Side-chain substitutions in a minibinder against a Psychroflexus DUF4468 protein

The starting design is a 67-residue minibinder that rests two helices and their connecting loop against the strands and loops of a DUF4468 domain-containing protein from Psychroflexus.

Target sequence: MAKIYFLVLAVFLTLNSTSQSKDLPKFDFENYYFPKALVIDVKDKNQVQLKNDVRSWIKNYFTESSLIDSSYSENSFLITGKSIRLLKIKNLPTDLKYDIKISLRDNKYKFEIKKIYYKYYTEFREISNVNLIKDDIIKNDLLESRSIISSFFHDLNSNLFNTITAENNGW

Starting binder: SEQERAYYATQFEALRAELEAAERAGKNVLGITEEEFRRHLRVFREKGVITAEEEREYLDRFLRLLQ

A model of the two together, with the target as the first chain:
Amino acid sequence: MAKIYFLVLAVFLTLNSTSQSKDLPKFDFENYYFPKALVIDVKDKNQVQLKNDVRSWIKNYFTESSLIDSSYSENSFLITGKSIRLLKIKNLPTDLKYDIKISLRDNKYKFEIKKIYYKYYTEFREISNVNLIKDDIIKNDLLESRSIISSFFHDLNSNLFNTITAENNGW
Amino acid sequence: SEQERAYYATQFEALRAELEAAERAGKNVLGITEEEFRRHLRVFREKGVITAEEEREYLDRFLRLLQ
Repeated sequence: MAKIYFLVLAVFLTLNSTSQSKDLPKFDFENYYFPKALVIDVKDKNQVQLKNDVRSWIKNYFTESSLIDSSYSENSFLITGKSIRLLKIKNLPTDLKYDIKISLRDNKYKFEIKKIYYKYYTEFREISNVNLIKDDIIKNDLLESRSIISSFFHDLNSNLFNTITAENNGW
Repeated sequence: SEQERAYYATQFEALRAELEAAERAGKNVLGITEEEFRRHLRVFREKGVITAEEEREYLDRFLRLLQ
């Protein structure tokens, strides 16, 4: 019995290791100034291939509850998404809404965070210069949320990157 | 839709608690405008969290804080 549990644990740890094999740069959230952008190199992918990959990613990654809107023009996707209950503001589980732009060129894409918002009762409020926020509880909660927001966008961009590169090995 | 209504019910309870605290303080400590409060109440009514009578009652309570 104990040896079987050890083998199952070892397999589980191995699977977790392979899921962490990306080394993308992280977005800087020491402040809430926007836009925030990263340019990501993608070998052996032209604009048309990237367009198809990103379109597929939007279809497969987002759900009805997490995708508010998406559009494509001028070699760029504009996406408005939502992360349900990502934050805690005034001790309430609070949604994050975000506007991102993914711009395509041969062998690279730019991932741009244009605006982010937190849910305040029934409406989204833009998160920007927190020094202008008069409610000290909200201000402090947003400052404490910087790491979780940074991690969310890192995971989002990493998921996009992994989708784009997952089929590149079709030899 | 039941999950959506439960979400808005939780948000309404938080707003109600803030209003009650403001009433105890005798002033608008919520830091929101009358227009914002009206919009929140209307959404809560539309989601079925409060009735039309409750919408009017809570609006009247908020307006008294502004006096």

On the binder's first helix, Tyr8, Gln11, Ala14 and Leu15 meet the target's Leu92, Lys119, Tyr121 and Thr122. On the second, His40, Val43 and Phe44 gather around the target's Thr122. Binder residues Glu18, Glu36 and Arg39 form salt bridges with the target's Lys90, Arg125 and Glu123, respectively.

All structures and binding changes here are computed, not observed in experiments. Each design is made from the best one so far, called the template, and compared with it.

Binder Val43, on the second helix, packs against the target's Thr122. Does binding go down when Val43 changes to Thr? No, it is predicted to stay level, and the template is unchanged. Threonine keeps the contact, probably because it has nearly the same size and branched shape as valine.

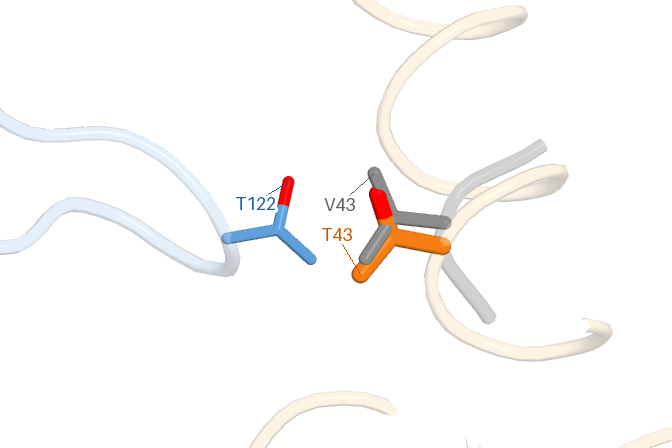
Val43 to Thr beside the target's Thr122, with the old side chain in gray, the new one in orange and target residues in blue. Only one of the repeated predictions is pictured each time, with dashes for its possible hydrogen bonds; the discussion ignores those that don't recur across predictions.

Ala14, on the first helix, rests on the target's Leu92. Is there any binding penalty from Ala14 to Gly? None; the model predicts a gain, and this design becomes the template. Glycine only grazes the target's Leu92 and Tyr121, but binder Tyr7 now packs against the target's Lys119. Removing the methyl group may let the helix settle more favorably.

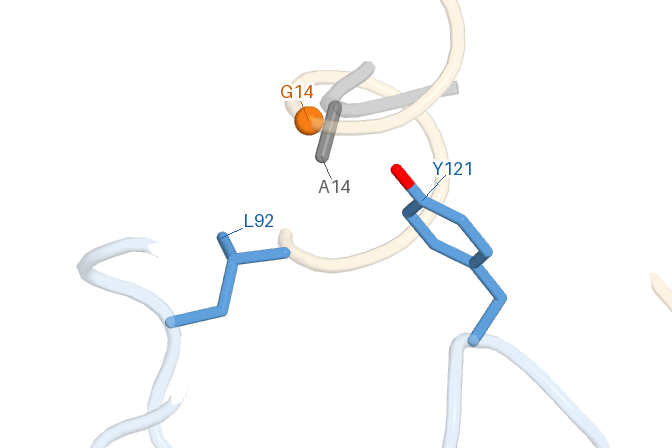
Ala14 to Gly, with the target's Leu92 and Tyr121.

Gly14 has only that faint contact with Leu92 and Tyr121. Does Gly14 to Tyr damage the interface? Yes, predicted binding suffers, so glycine stays. Tyrosine packs on the target's Leu92, but binder Gln11 loses its packing against Tyr121. Together with the alanine result, this suggests that there is little room here.

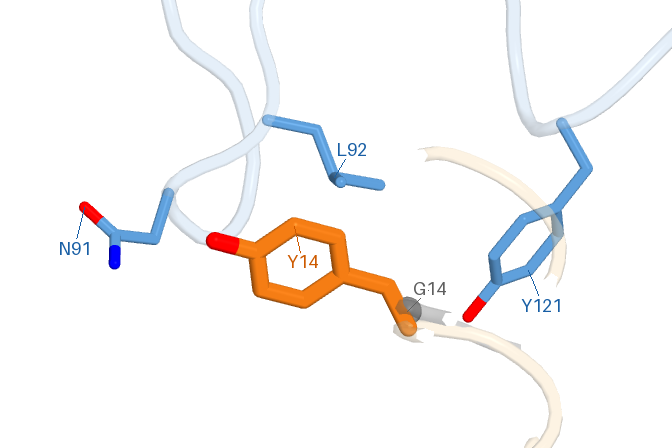
Gly14 to Tyr, with the target's Asn91, Leu92 and Tyr121.

In the template, Gln11 lies against the target's Tyr121 and hydrogen bonds to the backbone of its Pro93. How does Gln11 to Asn affect the favorability of binding? It falls sharply in the model, and the substitution is dropped. Asparagine still meets Tyr121 but loses the hydrogen bond, probably because it is one carbon shorter.

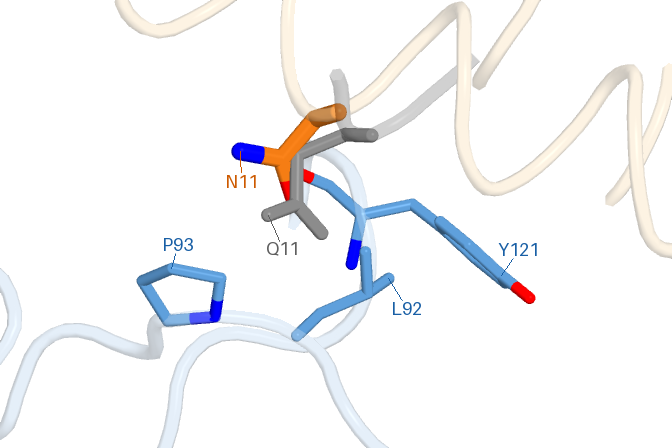
Gln11 to Asn, with the target's Leu92, Pro93 and Tyr121.

Is Gln11 to His, at that same site between Pro93 and Tyr121, likely to gain or lose affinity? It is predicted to gain, and His11 enters the template. Histidine preserves both interactions and adds packing against the target's Leu92. Its ring seems to combine a hydrogen-bond donor of suitable reach with a flat packing surface.

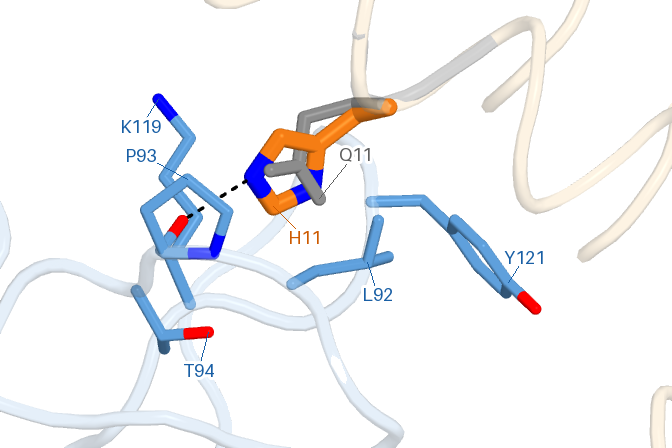
Gln11 to His, with the target's Leu92, Pro93 and Tyr121 among the residues drawn.

Tyr7, on the first helix, now packs against the target's Arg85, Asp95 and Lys119 and hydrogen bonds to the backbone at Pro93 and Asp95. Could Tyr7 to Phe strengthen binding? No, predicted binding is far weaker, so tyrosine stays. Phenylalanine still lies against Asp95 and Lys119 but loses Arg85 and the hydrogen bonds. The hydroxyl, its only difference from tyrosine, appears to anchor the ring.

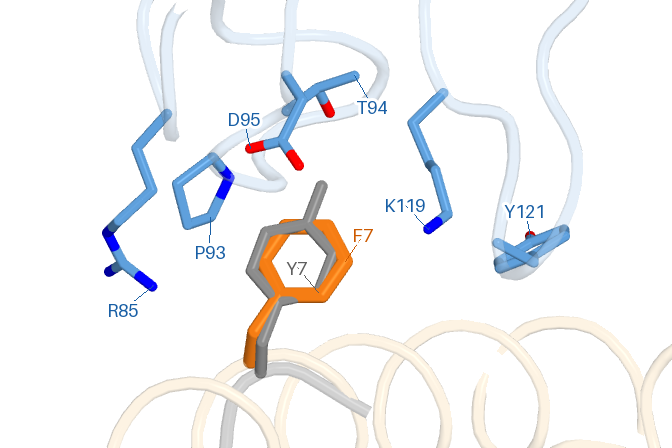
Tyr7 to Phe, with the target's Arg85, Pro93, Asp95 and Lys119 among the residues drawn.

Does binding weaken when Tyr7, with that same packing and backbone bonding, changes to His? Yes, the predicted drop is large, and the template stands. Histidine only brushes the target's Asp95 and Lys119. Binder Tyr8 also loses its hydrogen bond to Lys119, although binder His40 gains packing on Tyr120. A polar ring is apparently insufficient without tyrosine's reach.

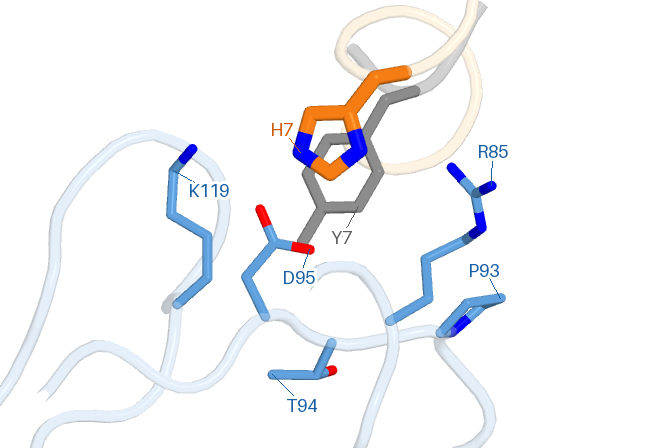
Tyr7 to His, with the target's Arg85, Pro93, Asp95 and Lys119 among the residues drawn.

Val43 still sits against the target's Thr122. Is there a cost to changing Val43 to Tyr? Yes, the model predicts a penalty, and valine remains. Tyrosine also packs on Thr122, so the contacts do not explain the loss. Since threonine is tolerated, the site may prefer a compact side chain.

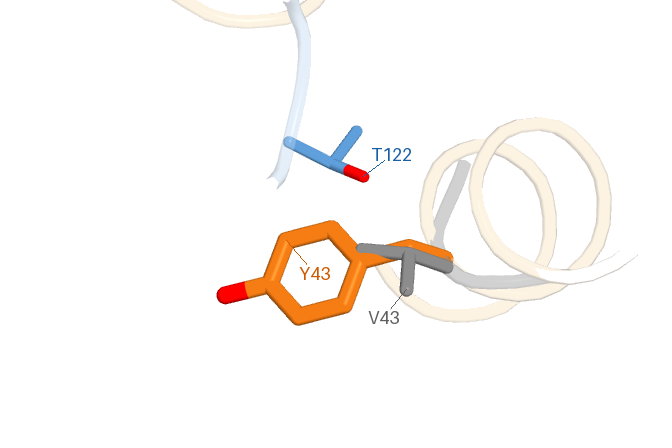
Val43 to Tyr, with the target's Thr122.

The neighboring Phe44 packs on the target's Thr122 too. Does Phe44 to Trp harm the interface? Yes, binding is expected to suffer, so phenylalanine is kept. Tryptophan touches the target's Tyr121 as well as Thr122, but its larger ring may fit less comfortably. Broader contact need not mean a better design.

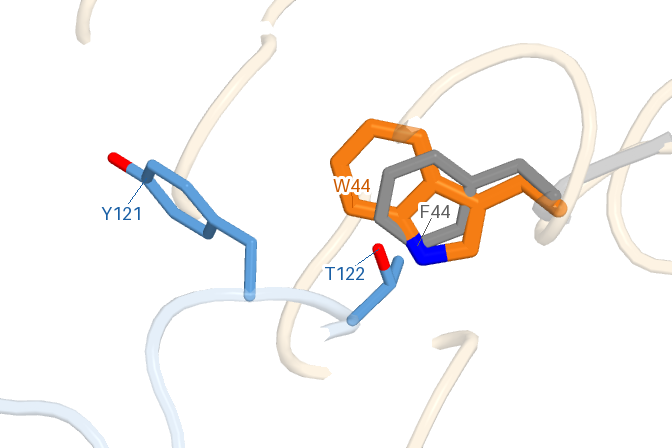
Phe44 to Trp, with the target's Tyr121 and Thr122.

Leu30, in the binder's loop, just grazes the target's Tyr120. What does Leu30 to Pro do to the favorability of binding? It rises in the model, and this design becomes the template. Proline only brushes the target's Tyr120 and Asp135, but the backbone of binder Gly31 now hydrogen bonds to Arg125. Binder Tyr7 gains a hydrogen bond to the Tyr121 backbone and loses its packing on Asp95, while binder Glu18 comes near the like-charged Asp135. Proline restricts the backbone and may hold the loop in a useful shape.

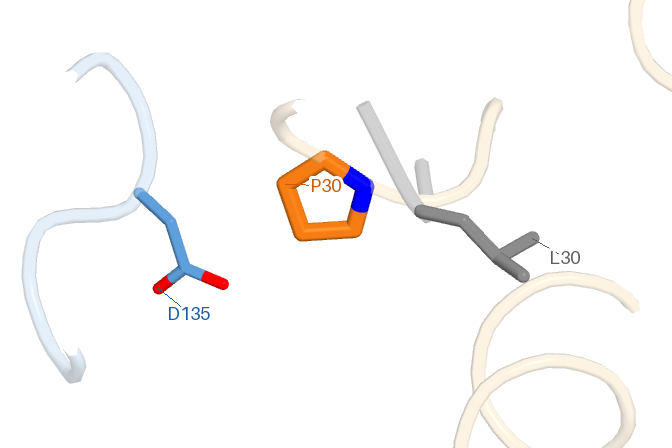
Leu30 to Pro, with the target's Asp135.

His11 packs against the target's Leu92 and Tyr121 and bonds to the Pro93 backbone. Should His11 to Phe gain or lose affinity? It is predicted to lose a great deal, and histidine stays. Phenylalanine packs on Leu92, Lys119 and Tyr121 but cannot donate a hydrogen bond. Binder Tyr7 also trades its contacts with Lys119 and the Tyr121 backbone for a hydrogen bond to Asp95. Asparagine and phenylalanine both lose the link to Pro93, which suggests that this bond matters.

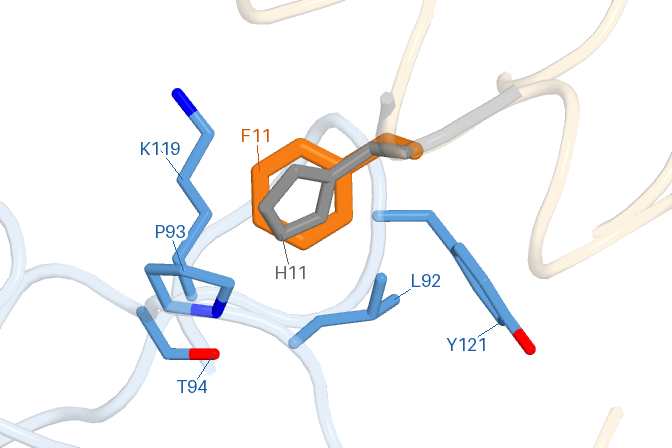
His11 to Phe, with the target's Leu92, Pro93, Lys119 and Tyr121 among the residues drawn.

Ile32, in the loop, lies against the target's Tyr120. Could Ile32 to Leu boost binding? No, predicted binding stays about level, and the template is retained. Leucine keeps the contact, so either hydrophobic shape seems to serve. Binder Glu18 gains a hydrogen bond to the target's Tyr121, while Tyr7 loses its bond to that residue's backbone.

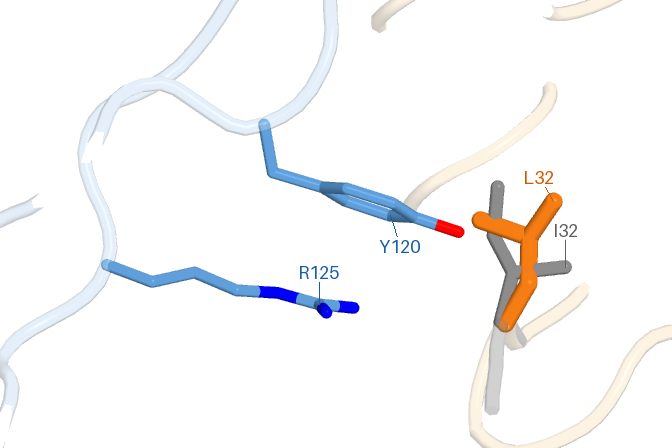
Ile32 to Leu, with the target's Tyr120 and Arg125.

Phe44 remains packed against the target's Thr122. Does binding go down with Phe44 to Gln? Yes, it falls steeply in the prediction, and the substitution is dropped. Glutamine still touches Thr122, and binder Tyr7 loses its bond to the Tyr121 backbone. That bond also disappears with Ile32 to Leu at no clear cost, so a likelier cause is the loss of a well-fitting hydrophobic ring.

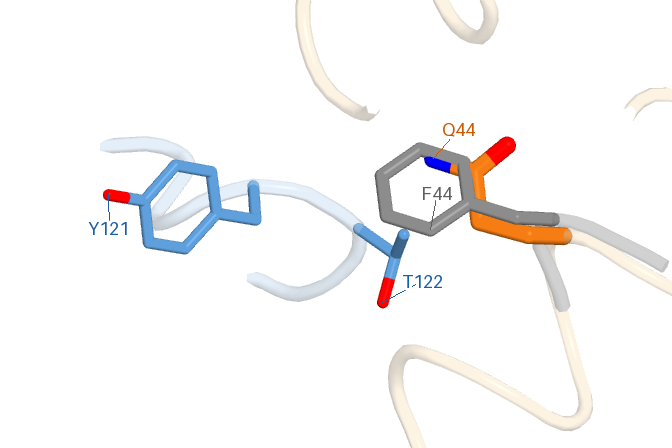
Phe44 to Gln, with the target's Tyr121 and Thr122.

Thr10, on the first helix, makes glancing contact with the target's Leu92 and Pro93. Does Thr10 to Val carry a penalty? None is predicted, nor any bonus, so threonine stays. Valine packs on Pro93, and binder Tyr7 exchanges its Tyr121 backbone bond for packing on the target's Arg85 and Asp95 and a bond to the Asp95 backbone. These arrangements may be of similar worth.

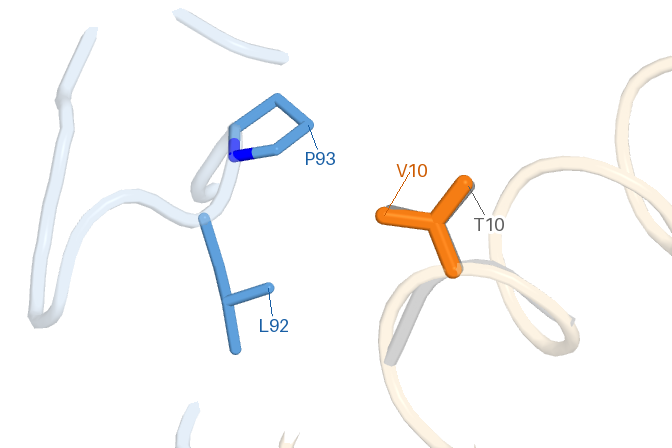
Thr10 to Val, with the target's Leu92 and Pro93.

Val29, in the loop, has no lasting contact with the target. Does Val29 to Ile damage the interface? No, binding is expected to hold, and the template is unchanged. Isoleucine just reaches the target's Tyr120, and binder Glu18 gains a hydrogen bond to Tyr121. The position is probably too peripheral for an extra methyl group to matter.

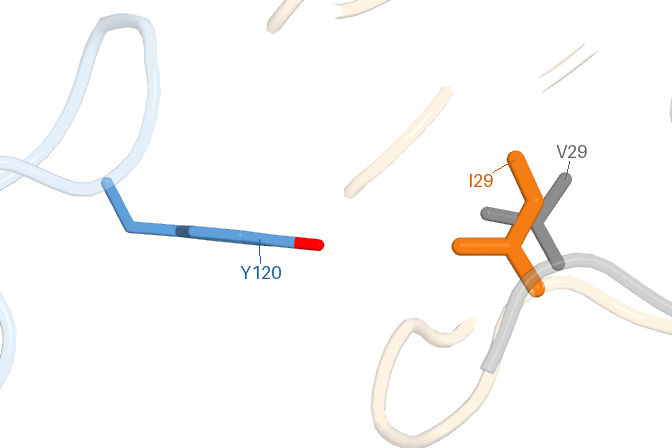
Val29 to Ile, with the target's Tyr120.

Arg39, on the second helix, packs against the target's Glu123 and forms a salt bridge with it. How does Arg39 to Tyr affect binding? It becomes far less favorable in the model, and arginine is kept. The variant cannot be placed reliably on the target, so its contacts are unknown. Losing the positive partner for Glu123 is a plausible cause.

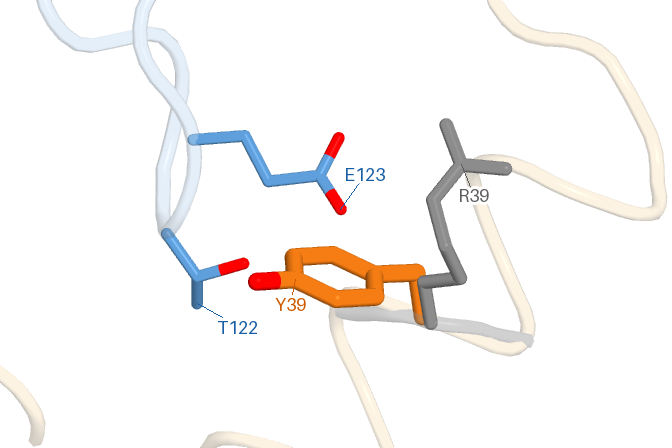
Arg39 to Tyr, laid onto the earlier design's pose, with the target's Thr122 and Glu123.

Glu18, on the first helix, forms a salt bridge with the target's Lys90 but lies near its negatively charged Asp135. Will Glu18 to Arg gain or lose affinity? A large loss is predicted, and glutamate stays. Arginine pairs with Asp135 and hydrogen bonds to the target's Tyr120 and Tyr121, but it presses a positive charge against Lys90. Binder Tyr7 also swaps its Tyr121 backbone bond for packing on Asp95. Complementing Lys90 appears to matter more than complementing Asp135.

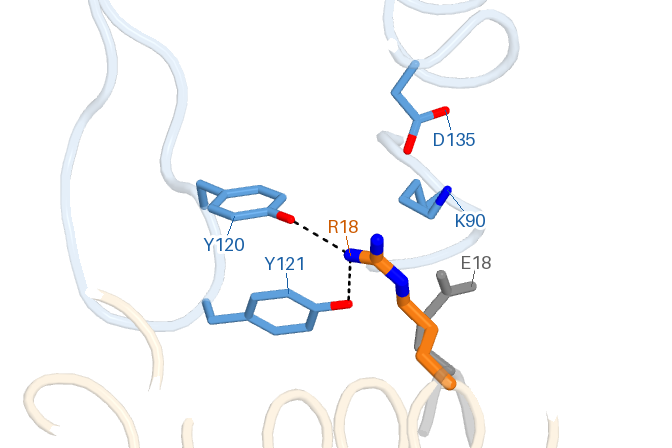
Glu18 to Arg, with the target's Lys90, Tyr120, Tyr121 and Asp135.

The best design overall carries Ala14 to Gly, Gln11 to His and Leu30 to Pro. It is predicted to bind far better than the starting design, and its interface is modelled with confidence.

Final binder: SEQERAYYATHFEGLRAELEAAERAGKNVPGITEEEFRRHLRVFREKGVITAEEEREYLDRFLRLLQ

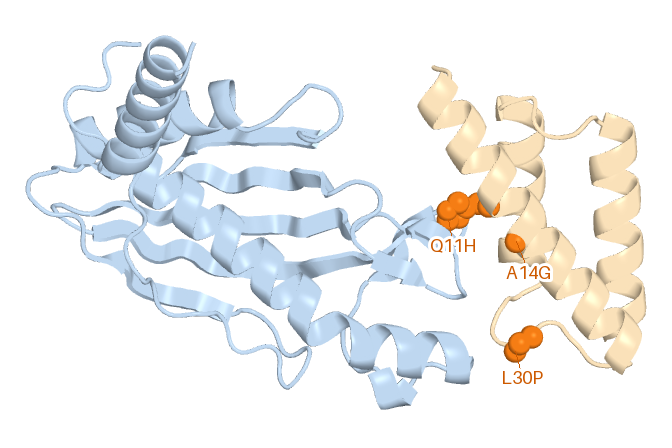
The final complex, with the target in pale blue, the binder in pale orange and the side chains that differ from the start as orange spheres.

Against this target, the predictions favor a binder that covers the stretch from Lys119 to Arg125 while engaging Lys90, Leu92 and Pro93. On the binder's first helix, they favor tyrosine at position 7 for its reach and hydroxyl, histidine at 11 to pack and bond to the target's Pro93 backbone, and glycine at 14. In the loop, proline suits position 30, and isoleucine or leucine suits 32. Against the target's Thr122, the binder does best with a compact residue at 43 and phenylalanine at 44. Binder Glu18 and Arg39 supply the opposite charges for the target's Lys90 and Glu123. Binder Tyr8, Leu15, Glu36 and His40 also line the interface, though their importance is untested.

The predictions weigh against added bulk at binder positions 14, 43 and 44, glutamine at 44, side chains that give up the backbone hydrogen bonds at 7 or 11, a positive charge at 18, and tyrosine in place of Arg39.